Q: The target is a DUF764 family protein from Borrelia, and the sequence may be only one domain of it. The binder is a minibinder of 92 residues. These are the two starting sequences.
Target sequence: MLIELEVILMHIIKILESFKEYAYDKGEISLDVINTYNHPYLIQNINTQESNIIAFKFVSEDGLFKHNSHCGTFYDNICEFYINFQIFIISLVLNSNDPDAYNRMLILYSLFREFLHNRVNKYTLKDAHEFSYTKHLRIYIRPTSNMQNAGLITLKTKHSNSAYSASASFKAGIQISERKE
Starting binder: MKLSEKVREILEELSDKFDFKIRDIEDDDDDVEVEVVVDLYNPGKSRVVGNMLAMELNDDEDYDYDVTVTLRYDEEEGKWKLKLIVKRTKKN

The two are predicted to dock like this:
């Protein structure tokens, strides 16, 4: 059984969703996670209840299909490929004298790097049509850039007309293995 | 048969099923590597196209085939591009 790209991207988004709890526990910062759906980073008129946003942008996929694959790409082998993505860290300026928005952006970036450090995410995937198949998905995420393009942007929301924004690039290593058929 | 012709035949068959268009095929002098660029309407099908190409190629007694898949959005054309690199090596 082949695991579709959309399923893999969904699991990466779940990792970002779990960062919300980490950010609150470690930094008392609340945020929304948004998928940009491959549009440019520029976000207008965001409907959010939070003062901070992490926006996900899928960039590219790199994969290898070796001969005699049976577990997506390999017969009885672990298959491996990579997802390149960006995040945009956006902290809303909530009033005219809000230096805290810039600081929240910097803290969120630092916390996100800490959250990803040595973190391996494991999932078990079952196909409802193939009872005897169990696939194991391992995801780990590494930064491929430092924080870039930090600055003040125009971003109209219900509560604010501006935000501090920065971007960073990451690579997710995806390992898929299959057990017992 | 030339590797590029073999790859083209399989991809043309698959293109009816998975809504993609072959844009470029480059081969090498040694006939062991082919690079293909495809316009892929549904980027979620990148792995299915790569896997089916690998499966069809590897129904072969003489060669083993590896397929590298790279999916990327082309900002200039506003299209998803799927690059496939096929390499073959002779079996024992």
């Amino acid at each position: 059984m082949l695991i579709e790209l959309e399923v893999i991207l969904m699991h990466i988004i779940k990792i970002l969703e779990s960062f919300k709890e980490y950010a609150y526990d470690k930094g008392e910062i609340s945020l929304d996670v948004i998928n940009t759906y491959n549009h440019p980073y520029l976000i207008q008129n965001i409907n959010t209840q939070e003062s901070n946003i992490i926006a996900f942008k899928f960039v590219s996929e790199d994969g290898l299909f070796k001969h005699n694959s049976h577990c997506g790409t390999f017969y009885d082998n672990i298959c491996e490929f990579y997802i390149n993505f960006q995040i945009f860290i956006i902290s809303l300026v909530l009033n005219s004298n809000d230096p805290d928005a810039y600081n929240r952006m910097l803290i969120l970036y630092s916390l996100f790097r800490e959250f990803l450090h040595n973190r391996v995410n494991k999932y078990t995937l079952k196909d409802a049509h193939e009872f005897s198949y169990t696939k194991h998905l391992r995801i780990y995420i590494r930064p491929t850039s430092n924080m870039q393009n930090a600055g003040l942007i125009t971003l109209k929301t219900k509560h604010s007309n501006s935000a501090y924004s920065a971007s960073a690039s990451f690579k997710a290593g995806i390992q898929i293995s299959e057990r017992k058929e | 048969m030339k590797l590029s012709e073999k790859v083209r035949e399989i991809l043309e068959e698959l293109s009816d099923k998975f809504d993609f268009k072959i844009r470029d095929i480059e081969d090498d002098d040694d006939d062991v590597e082919v690079e293909v660029v495809v316009d892929l309407y549904n980027p979620g099908k990148s792995r299915v196209v790569g896997n089916m190409l690998a499966m069809e190629l590897n129904d072969d007694e003489d060669y083993d085939y590896d397929v590298t898949v790279t999916l990327r959005y082309d900002e200039e054309e506003g299209k998803w591009k799927l690059k496939l690199i096929v390499k073959r090596t002779k079996k024992n």
Where on the target does this binder sit?

A: It sits on an exposed strand of the target, Lys57 to Phe65, with the loop just after it, the target's N-terminal segment around Leu2 to Ile8, and Phe81. Strand 3 of the binder lies alongside the target strand: the backbones of binder residues Tyr65, Val67, Val69 and Leu71 hydrogen-bond to the backbones of target residues His67, Phe65, Gly63 and Glu61. Helix 2 of the binder covers Leu2, Glu61, Phe65 and Phe81. At the edges, binder Lys45 forms a salt bridge with target Glu4, and binder Trp80 packs against target Asn38 and Phe58. The structures are modelled, and every outcome below is a predicted change in binding; nothing here has been measured.

Q: The starting design is the first reference. Take a double mutant in helix 2, R47I with N51L. Should it be considered a downgrade?

A: No, it is predicted to be essentially a lateral move, so the reference stays. In the reference, Arg47 packs on target Leu2, Glu61 and Phe81, and its side chain hydrogen-bonds to the backbone of Ile3. Ile47 gives up that hydrogen bond and Leu2, but reaches Leu5 while keeping Glu61 and Phe81. Asn51 packs on Leu2 and Phe65; Leu51 keeps Phe65 and swaps Leu2 for Cys71. The likely reading is that greasy contact gained offsets polar contact lost, though the pair cannot say what each mutation does.

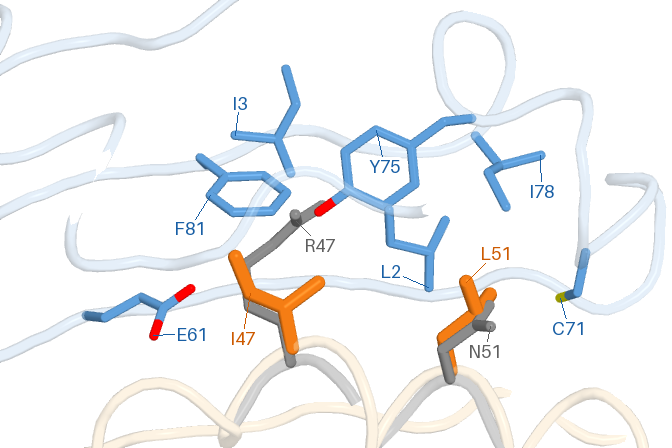
The R47I, N51L mutant, with the old side chains in gray, the new ones in orange and target residues, including Leu2, Ile3, Glu61 and Phe81, in blue. Only one of the repeated predictions is pictured each time, with dashes for its possible hydrogen bonds; the text goes by what most predictions agree on, which may be fewer bonds.

Q: Is the mutant carrying E26Y and R47L a better binder than the reference?

A: No, the two are predicted to be on par, and the reference is kept. Glu26, on strand 1, has no lasting contact with the target, whereas Arg47 has the packing and the hydrogen bond just described. The mutant's placement on the target is not predicted with confidence, so what Tyr26 and Leu47 touch cannot be read. The contacts therefore leave the result unexplained.

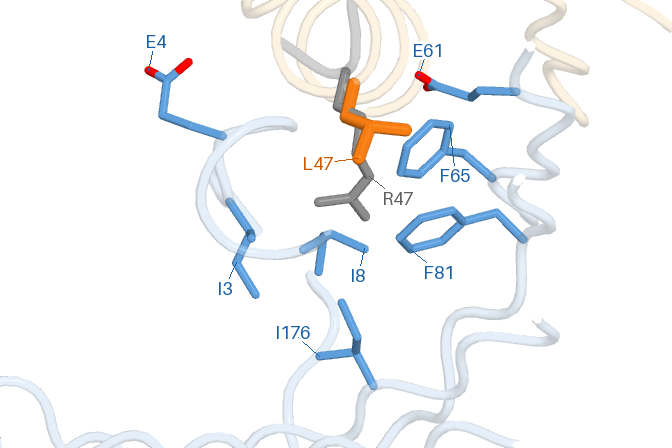
The R47L mutation beside target residues Ile3, Glu4, Glu61, Phe65 and Phe81.

Q: Moving to strand 3, does combining D66N with L71Q make the association less stable?

A: Yes, it is predicted to become less stable, and the reference stays. Asp66 packs on target Lys66 and hydrogen-bonds to both the backbone and the side chain of target His67. Leu71 packs on target Phe58, while its backbone pairs with Glu61. The model gives no dependable pose for the mutant. A fair inference is that the pair costs a negative charge near Lys66 and a greasy side chain against Phe58, but the share of each mutation is unknown.

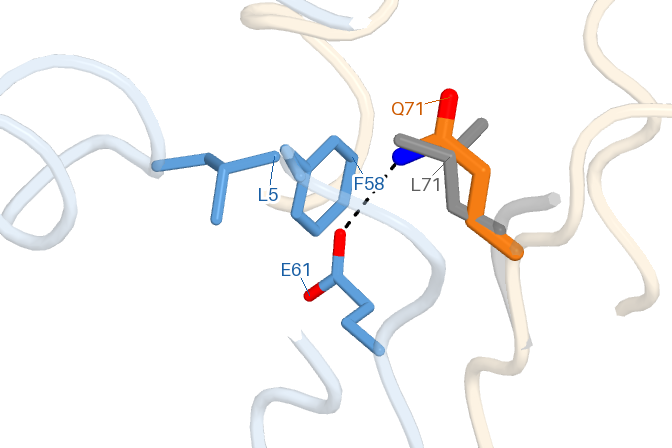
The L71Q mutation beside target residues Leu5, Phe58 and Glu61.

Q: Next along the same strand is R72H. Should that mutant be considered a downgrade?

A: No, the prediction is a lateral move, and the reference is unchanged. Arg72 packs on target Ser60. His72 makes only slight contact with Ser60 and its neighbour Val59. Since a smaller side chain with a weaker hold costs nothing noticeable, Arg72 probably contributes little in this reference.

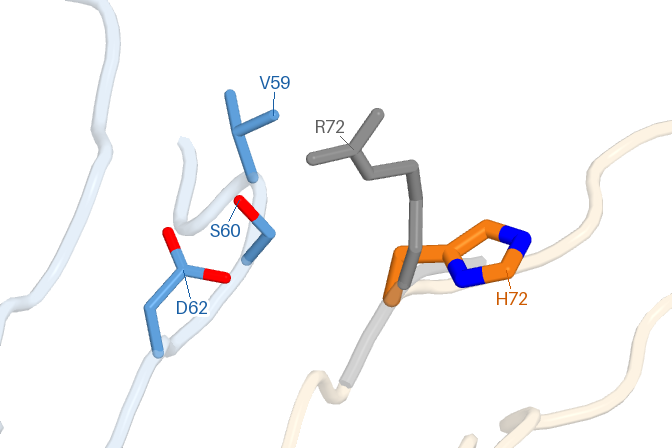
The R72H mutation beside target residues Val59, Ser60 and Asp62.

Q: Now R47I by itself, without a change at Asn51. Is it a better binder than the reference?

A: Yes, it is predicted to be the better binder, and it becomes the new reference. As in the double mutant, Ile47 loses the hydrogen bond to the backbone of Ile3 and the packing on Leu2, and gains Leu5 while holding Glu61 and Phe81. Binder Arg72 also now forms a salt bridge with target Asp62. The gain plausibly comes from a greasy side chain meeting greasy neighbours. Because the version with Leu51 only drew level with the same starting design, N51L does not appear to help beside Ile47.

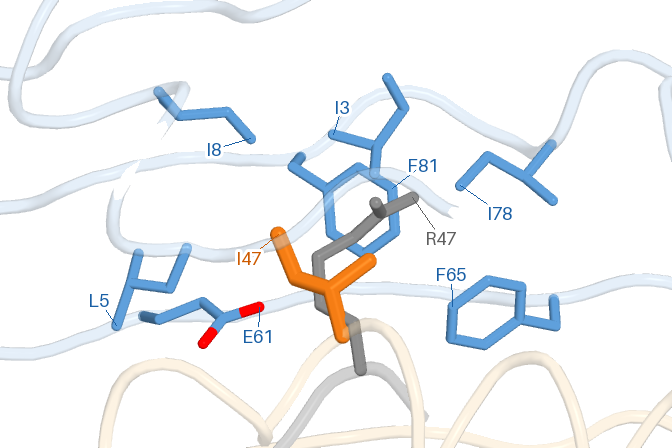
The R47I mutation beside target residues Ile3, Leu5, Glu61, Phe65 and Phe81.

Q: With Ile47 in place, does K45D, in the loop before helix 2, make the association less stable?

A: Yes, much less stable by prediction, so the reference holds. Lys45 packs on target Glu4 and forms a salt bridge with it. Asp45 reverses the charge, putting a negative group where a negative target residue waits. Repulsion is the natural inference, although the mutant has no reliable pose in which to see it.

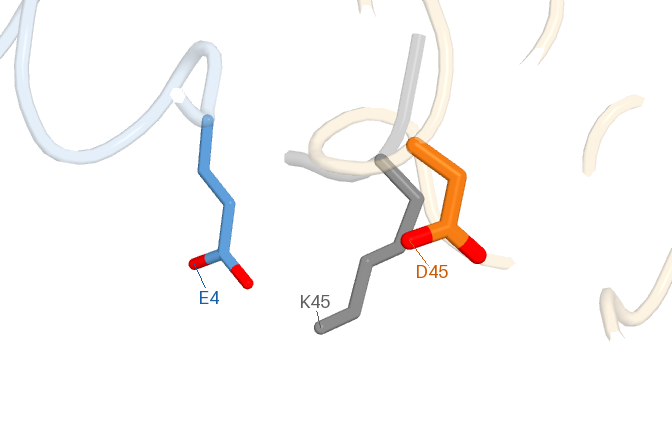
The K45D mutation beside target residue Glu4.

Q: Should N58Q, toward the far end of helix 2, be considered a downgrade?

A: Yes, it is a predicted downgrade, and the reference stays. Asn58 packs on target His67, and so does Gln58. The losses are next door: binder Asp64 no longer packs on His67, and Asp66 loses its hydrogen bonds to that residue's backbone and side chain. Ile47 and Val67 do gain packing on target Phe65, but without a net benefit. The longer side chain may crowd the two aspartates away from the histidine.

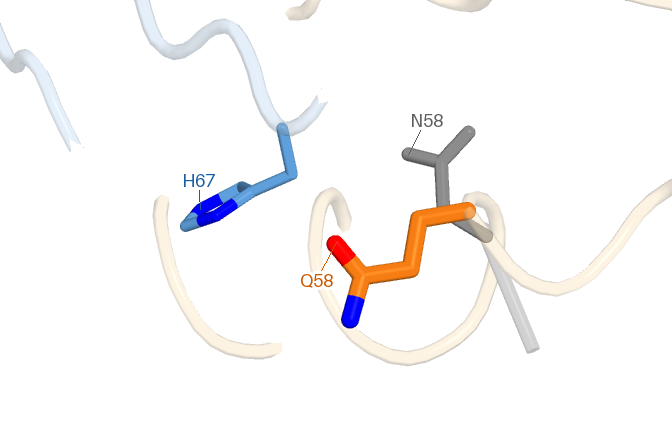
The N58Q mutation beside target residue His67.

Q: Is the N42H mutant, changed in a loop, a better binder than the reference?

A: No, it is predicted to be a poorer one, and it is not carried forward. Asn42 only grazes target Glu6, and His42 has no lasting contact at all. Ile47 gains packing on Phe65 in this model. Losing so slight a touch hardly accounts for the decline, so its cause remains open.

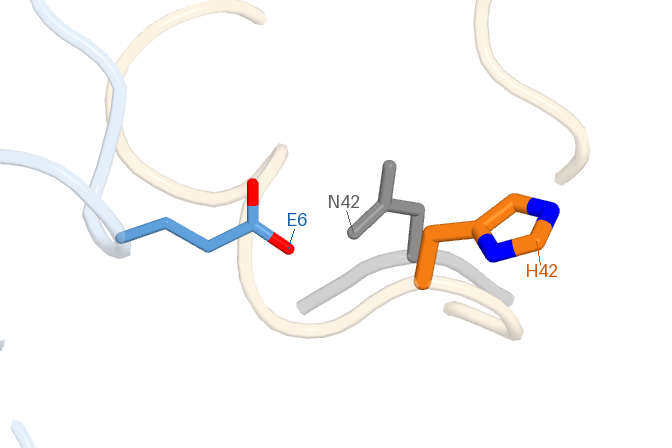
The N42H mutation beside target residue Glu6.

Q: Does V69P, in the middle of strand 3, make the association less stable?

A: Yes, far less stable according to the prediction, and the reference remains. Val69 pairs backbone to backbone with target Gly63 and packs its side chain on Phe65. Proline has no backbone N–H to offer and fits poorly within a strand, so it probably disrupts the pairing between the two chains. No trustworthy pose is available for the mutant.

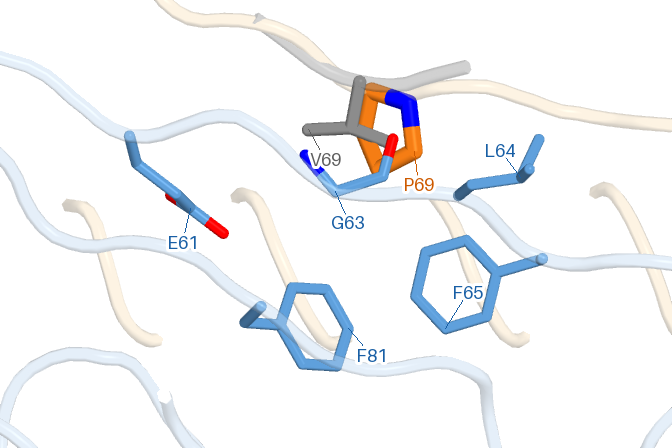
The V69P mutant laid onto the earlier design's pose, beside target residues Glu61, Gly63, Leu64, Phe65 and Phe81.

Q: Should M55I, in helix 2, be considered a downgrade from the reference?

A: No, the two are predicted to be about equal, and the reference stays. Met55 has no steady contact with the target, and Ile55 makes only a faint one with target His70. Ile47 also picks up packing on Phe65. One greasy side chain replaces another at the margin of the interface, so a small effect is unsurprising.

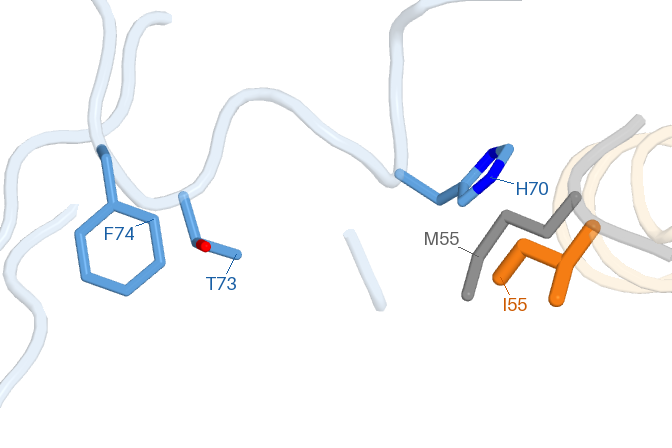
The M55I mutation beside target residues His70, Thr73 and Phe74.

Q: Is V48S, next to Ile47 in helix 2, a better binder than the reference?

A: No, they are predicted to be on par, and the reference is kept. Val48 packs on target Leu2 and Glu4. Ser48 gives up that packing but hydrogen-bonds to Glu4. A polar contact seems to stand in for a greasy one, which suits a spot where a hydrophobic and a charged target residue sit side by side.

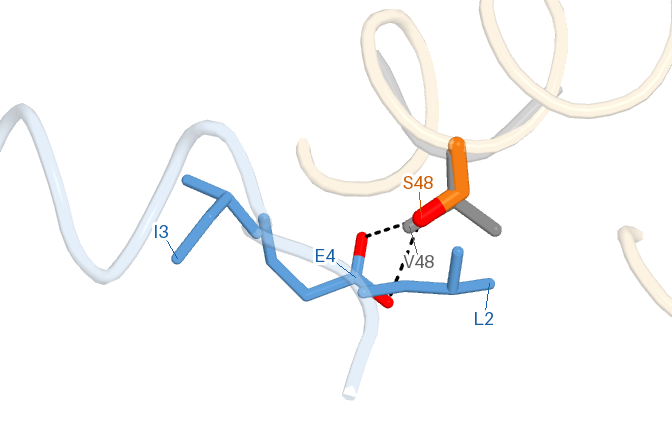
The V48S mutation beside target residues Leu2, Ile3 and Glu4.

Q: Back at position 69, does V69I make the association less stable?

A: No, it is predicted to become more stable, and V69I joins R47I in the new reference. Ile69 keeps the backbone pairing with target Gly63 and the packing on Phe65, and adds packing on Gly63. Elsewhere, Ile47 trades Leu5 for Phe65, and the salt bridge between binder Arg72 and target Asp62 disappears. The simplest inference is that a slightly larger greasy side chain fills the space better while the strand stays intact.

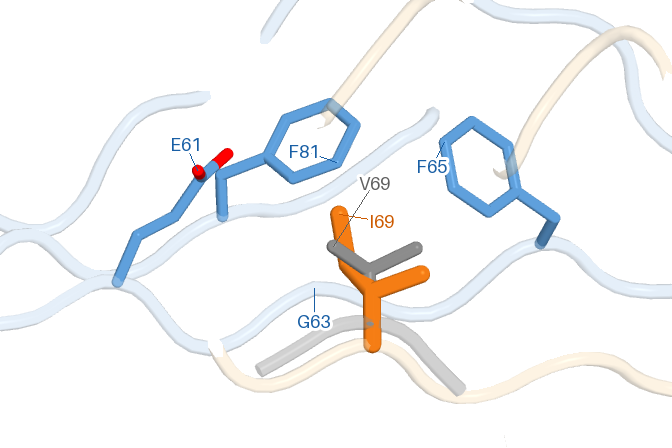
The V69I mutation beside target residues Glu61, Gly63, Phe65 and Phe81.

Q: Should W80S, on strand 4, be considered a downgrade?

A: Yes, a severe one by prediction, so the reference does not change. Trp80 packs its broad aromatic side chain on target Asn38 and Phe58. Serine is far too small to cover the same surface, which is the likely reason for the fall. The mutant's pose is too uncertain to show what replaces those contacts.

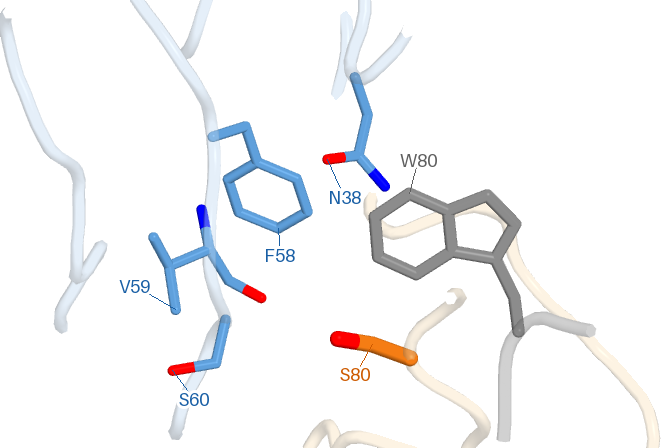
The W80S mutant laid onto the earlier design's pose, beside target residues Asn38, Phe58, Val59 and Ser60.

Q: Consider a double mutant at neighbouring helix 2 positions, I47K with V48F. Is it a better binder than the reference?

A: Yes, it is predicted to be a much better binder, and it becomes the reference. Ile47 packs on target Glu61, Phe65 and Phe81. Lys47 keeps all of these, adds Leu2, forms a salt bridge with Glu61 and hydrogen-bonds through its side chain to the backbone of Ile3. Phe48 keeps Val48's packing on Leu2 and adds Glu4. Binder Asn51 also gains Leu2, and Tyr73 gains His39. Some contacts go: the backbone pairing of binder Gly44 with Leu5, the packing of Lys45 on Glu4, and that of Leu71 on Phe58. The new charge pairing and larger aromatic surface plausibly outweigh these, but the two mutations came together and cannot be credited separately.

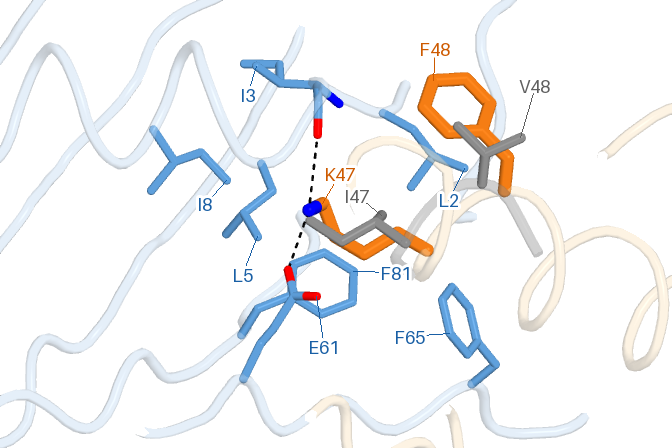
The I47K, V48F mutant beside target residues Leu2, Ile3, Leu5, Glu61, Phe65 and Phe81.

Q: Does changing the same helix again, with K47R and G50A together, make the association less stable?

A: Yes, far less stable by prediction, and the reference stands. Arg47 keeps the salt bridge with target Glu61, the hydrogen bond to the backbone of Ile3 and the packing on Phe65 and Phe81, but loses Leu2. Gly50 only brushes Phe65, whereas Ala50 packs on it. Binder Tyr73 lets go of His39. These shifts look too modest for so large a drop, and the pair does not reveal which mutation is responsible.

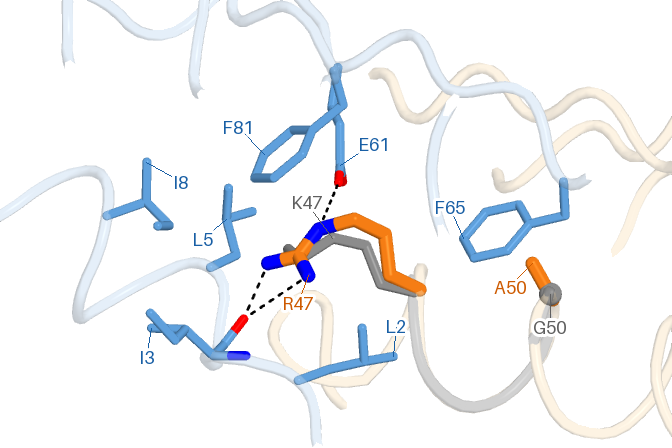
The K47R, G50A mutant beside target residues Leu2, Ile3, Leu5, Glu61, Phe65 and Phe81.

Q: Should K45Y, at the loop position facing Glu4, be considered a downgrade?

A: Yes, it is a predicted downgrade, and the reference is retained. Lys45 holds target Glu4 through a salt bridge, while Tyr45 has no steady contact with the target. Phe48 also loses its packing on Glu4, and Trp80 its packing on Asn38. An aromatic ring without a positive charge seems a poor substitute beside a glutamate.

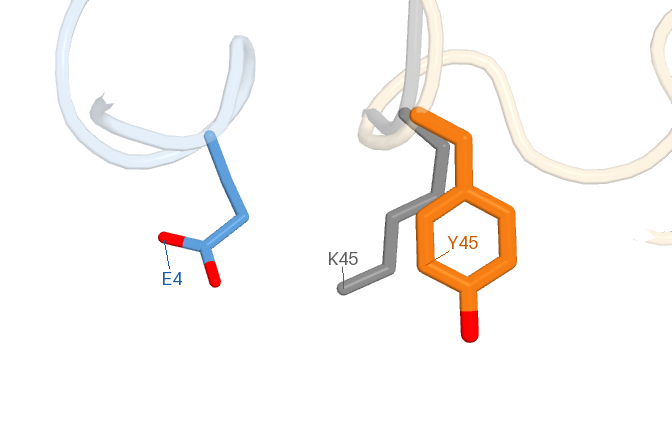
The K45Y mutation beside target residue Glu4.

Q: Which design stands as the overall best, then?

A: The one carrying R47K, V48F and V69I relative to the start. It is predicted to bind far better than the starting design, and its modelled interface is confident.
Final binder: MKLSEKVREILEELSDKFDFKIRDIEDDDDDVEVEVVVDLYNPGKSKFVGNMLAMELNDDEDYDYDVTITLRYDEEEGKWKLKLIVKRTKKN

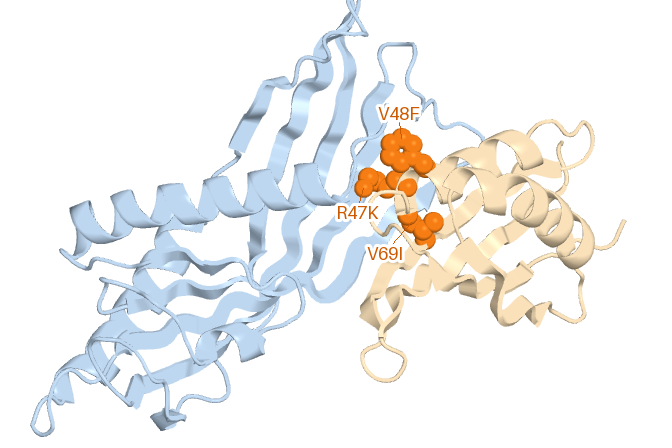
The whole final complex, with the target in pale blue, the binder in pale orange and the side chains that differ from the start as orange spheres.

Q: What does this target want from a binder?

A: The predictions favor a binder strand laid along target residues Glu61 to His67, with its backbone pairing intact. At position 69, in the middle of that strand, they favor a branched greasy side chain, isoleucine over valine, and strongly disfavor proline. At position 45 they favor lysine, whose positive charge meets Glu4; aspartate fares much worse and tyrosine worse. At position 80 they favor tryptophan against Asn38 and Phe58, with serine a poor replacement.

Position 47 is subtler. Isoleucine alone improves on the original arginine, yet lysine does much better still when Phe48 arrives with it. Lysine can serve Glu61, the backbone of Ile3 and the greasy surface together, but its own share of that gain is untested. Returning to arginine alongside Ala50 is heavily disfavored, with the blame unresolved. Position 48 tolerates serine in place of valine, and phenylalanine is supported only in company with Lys47.

Around His67, asparagine at 58 is favored over the longer glutamine. Asp66 and Leu71 are best kept as they are, though they were only changed together. Asn42 is also better left alone, for reasons the contacts do not show. Positions 55 and 72 look tolerant, judging by the single replacement tried at each. The main things to avoid are negative charge facing Glu4, a broken strand and the loss of the large aromatic at position 80.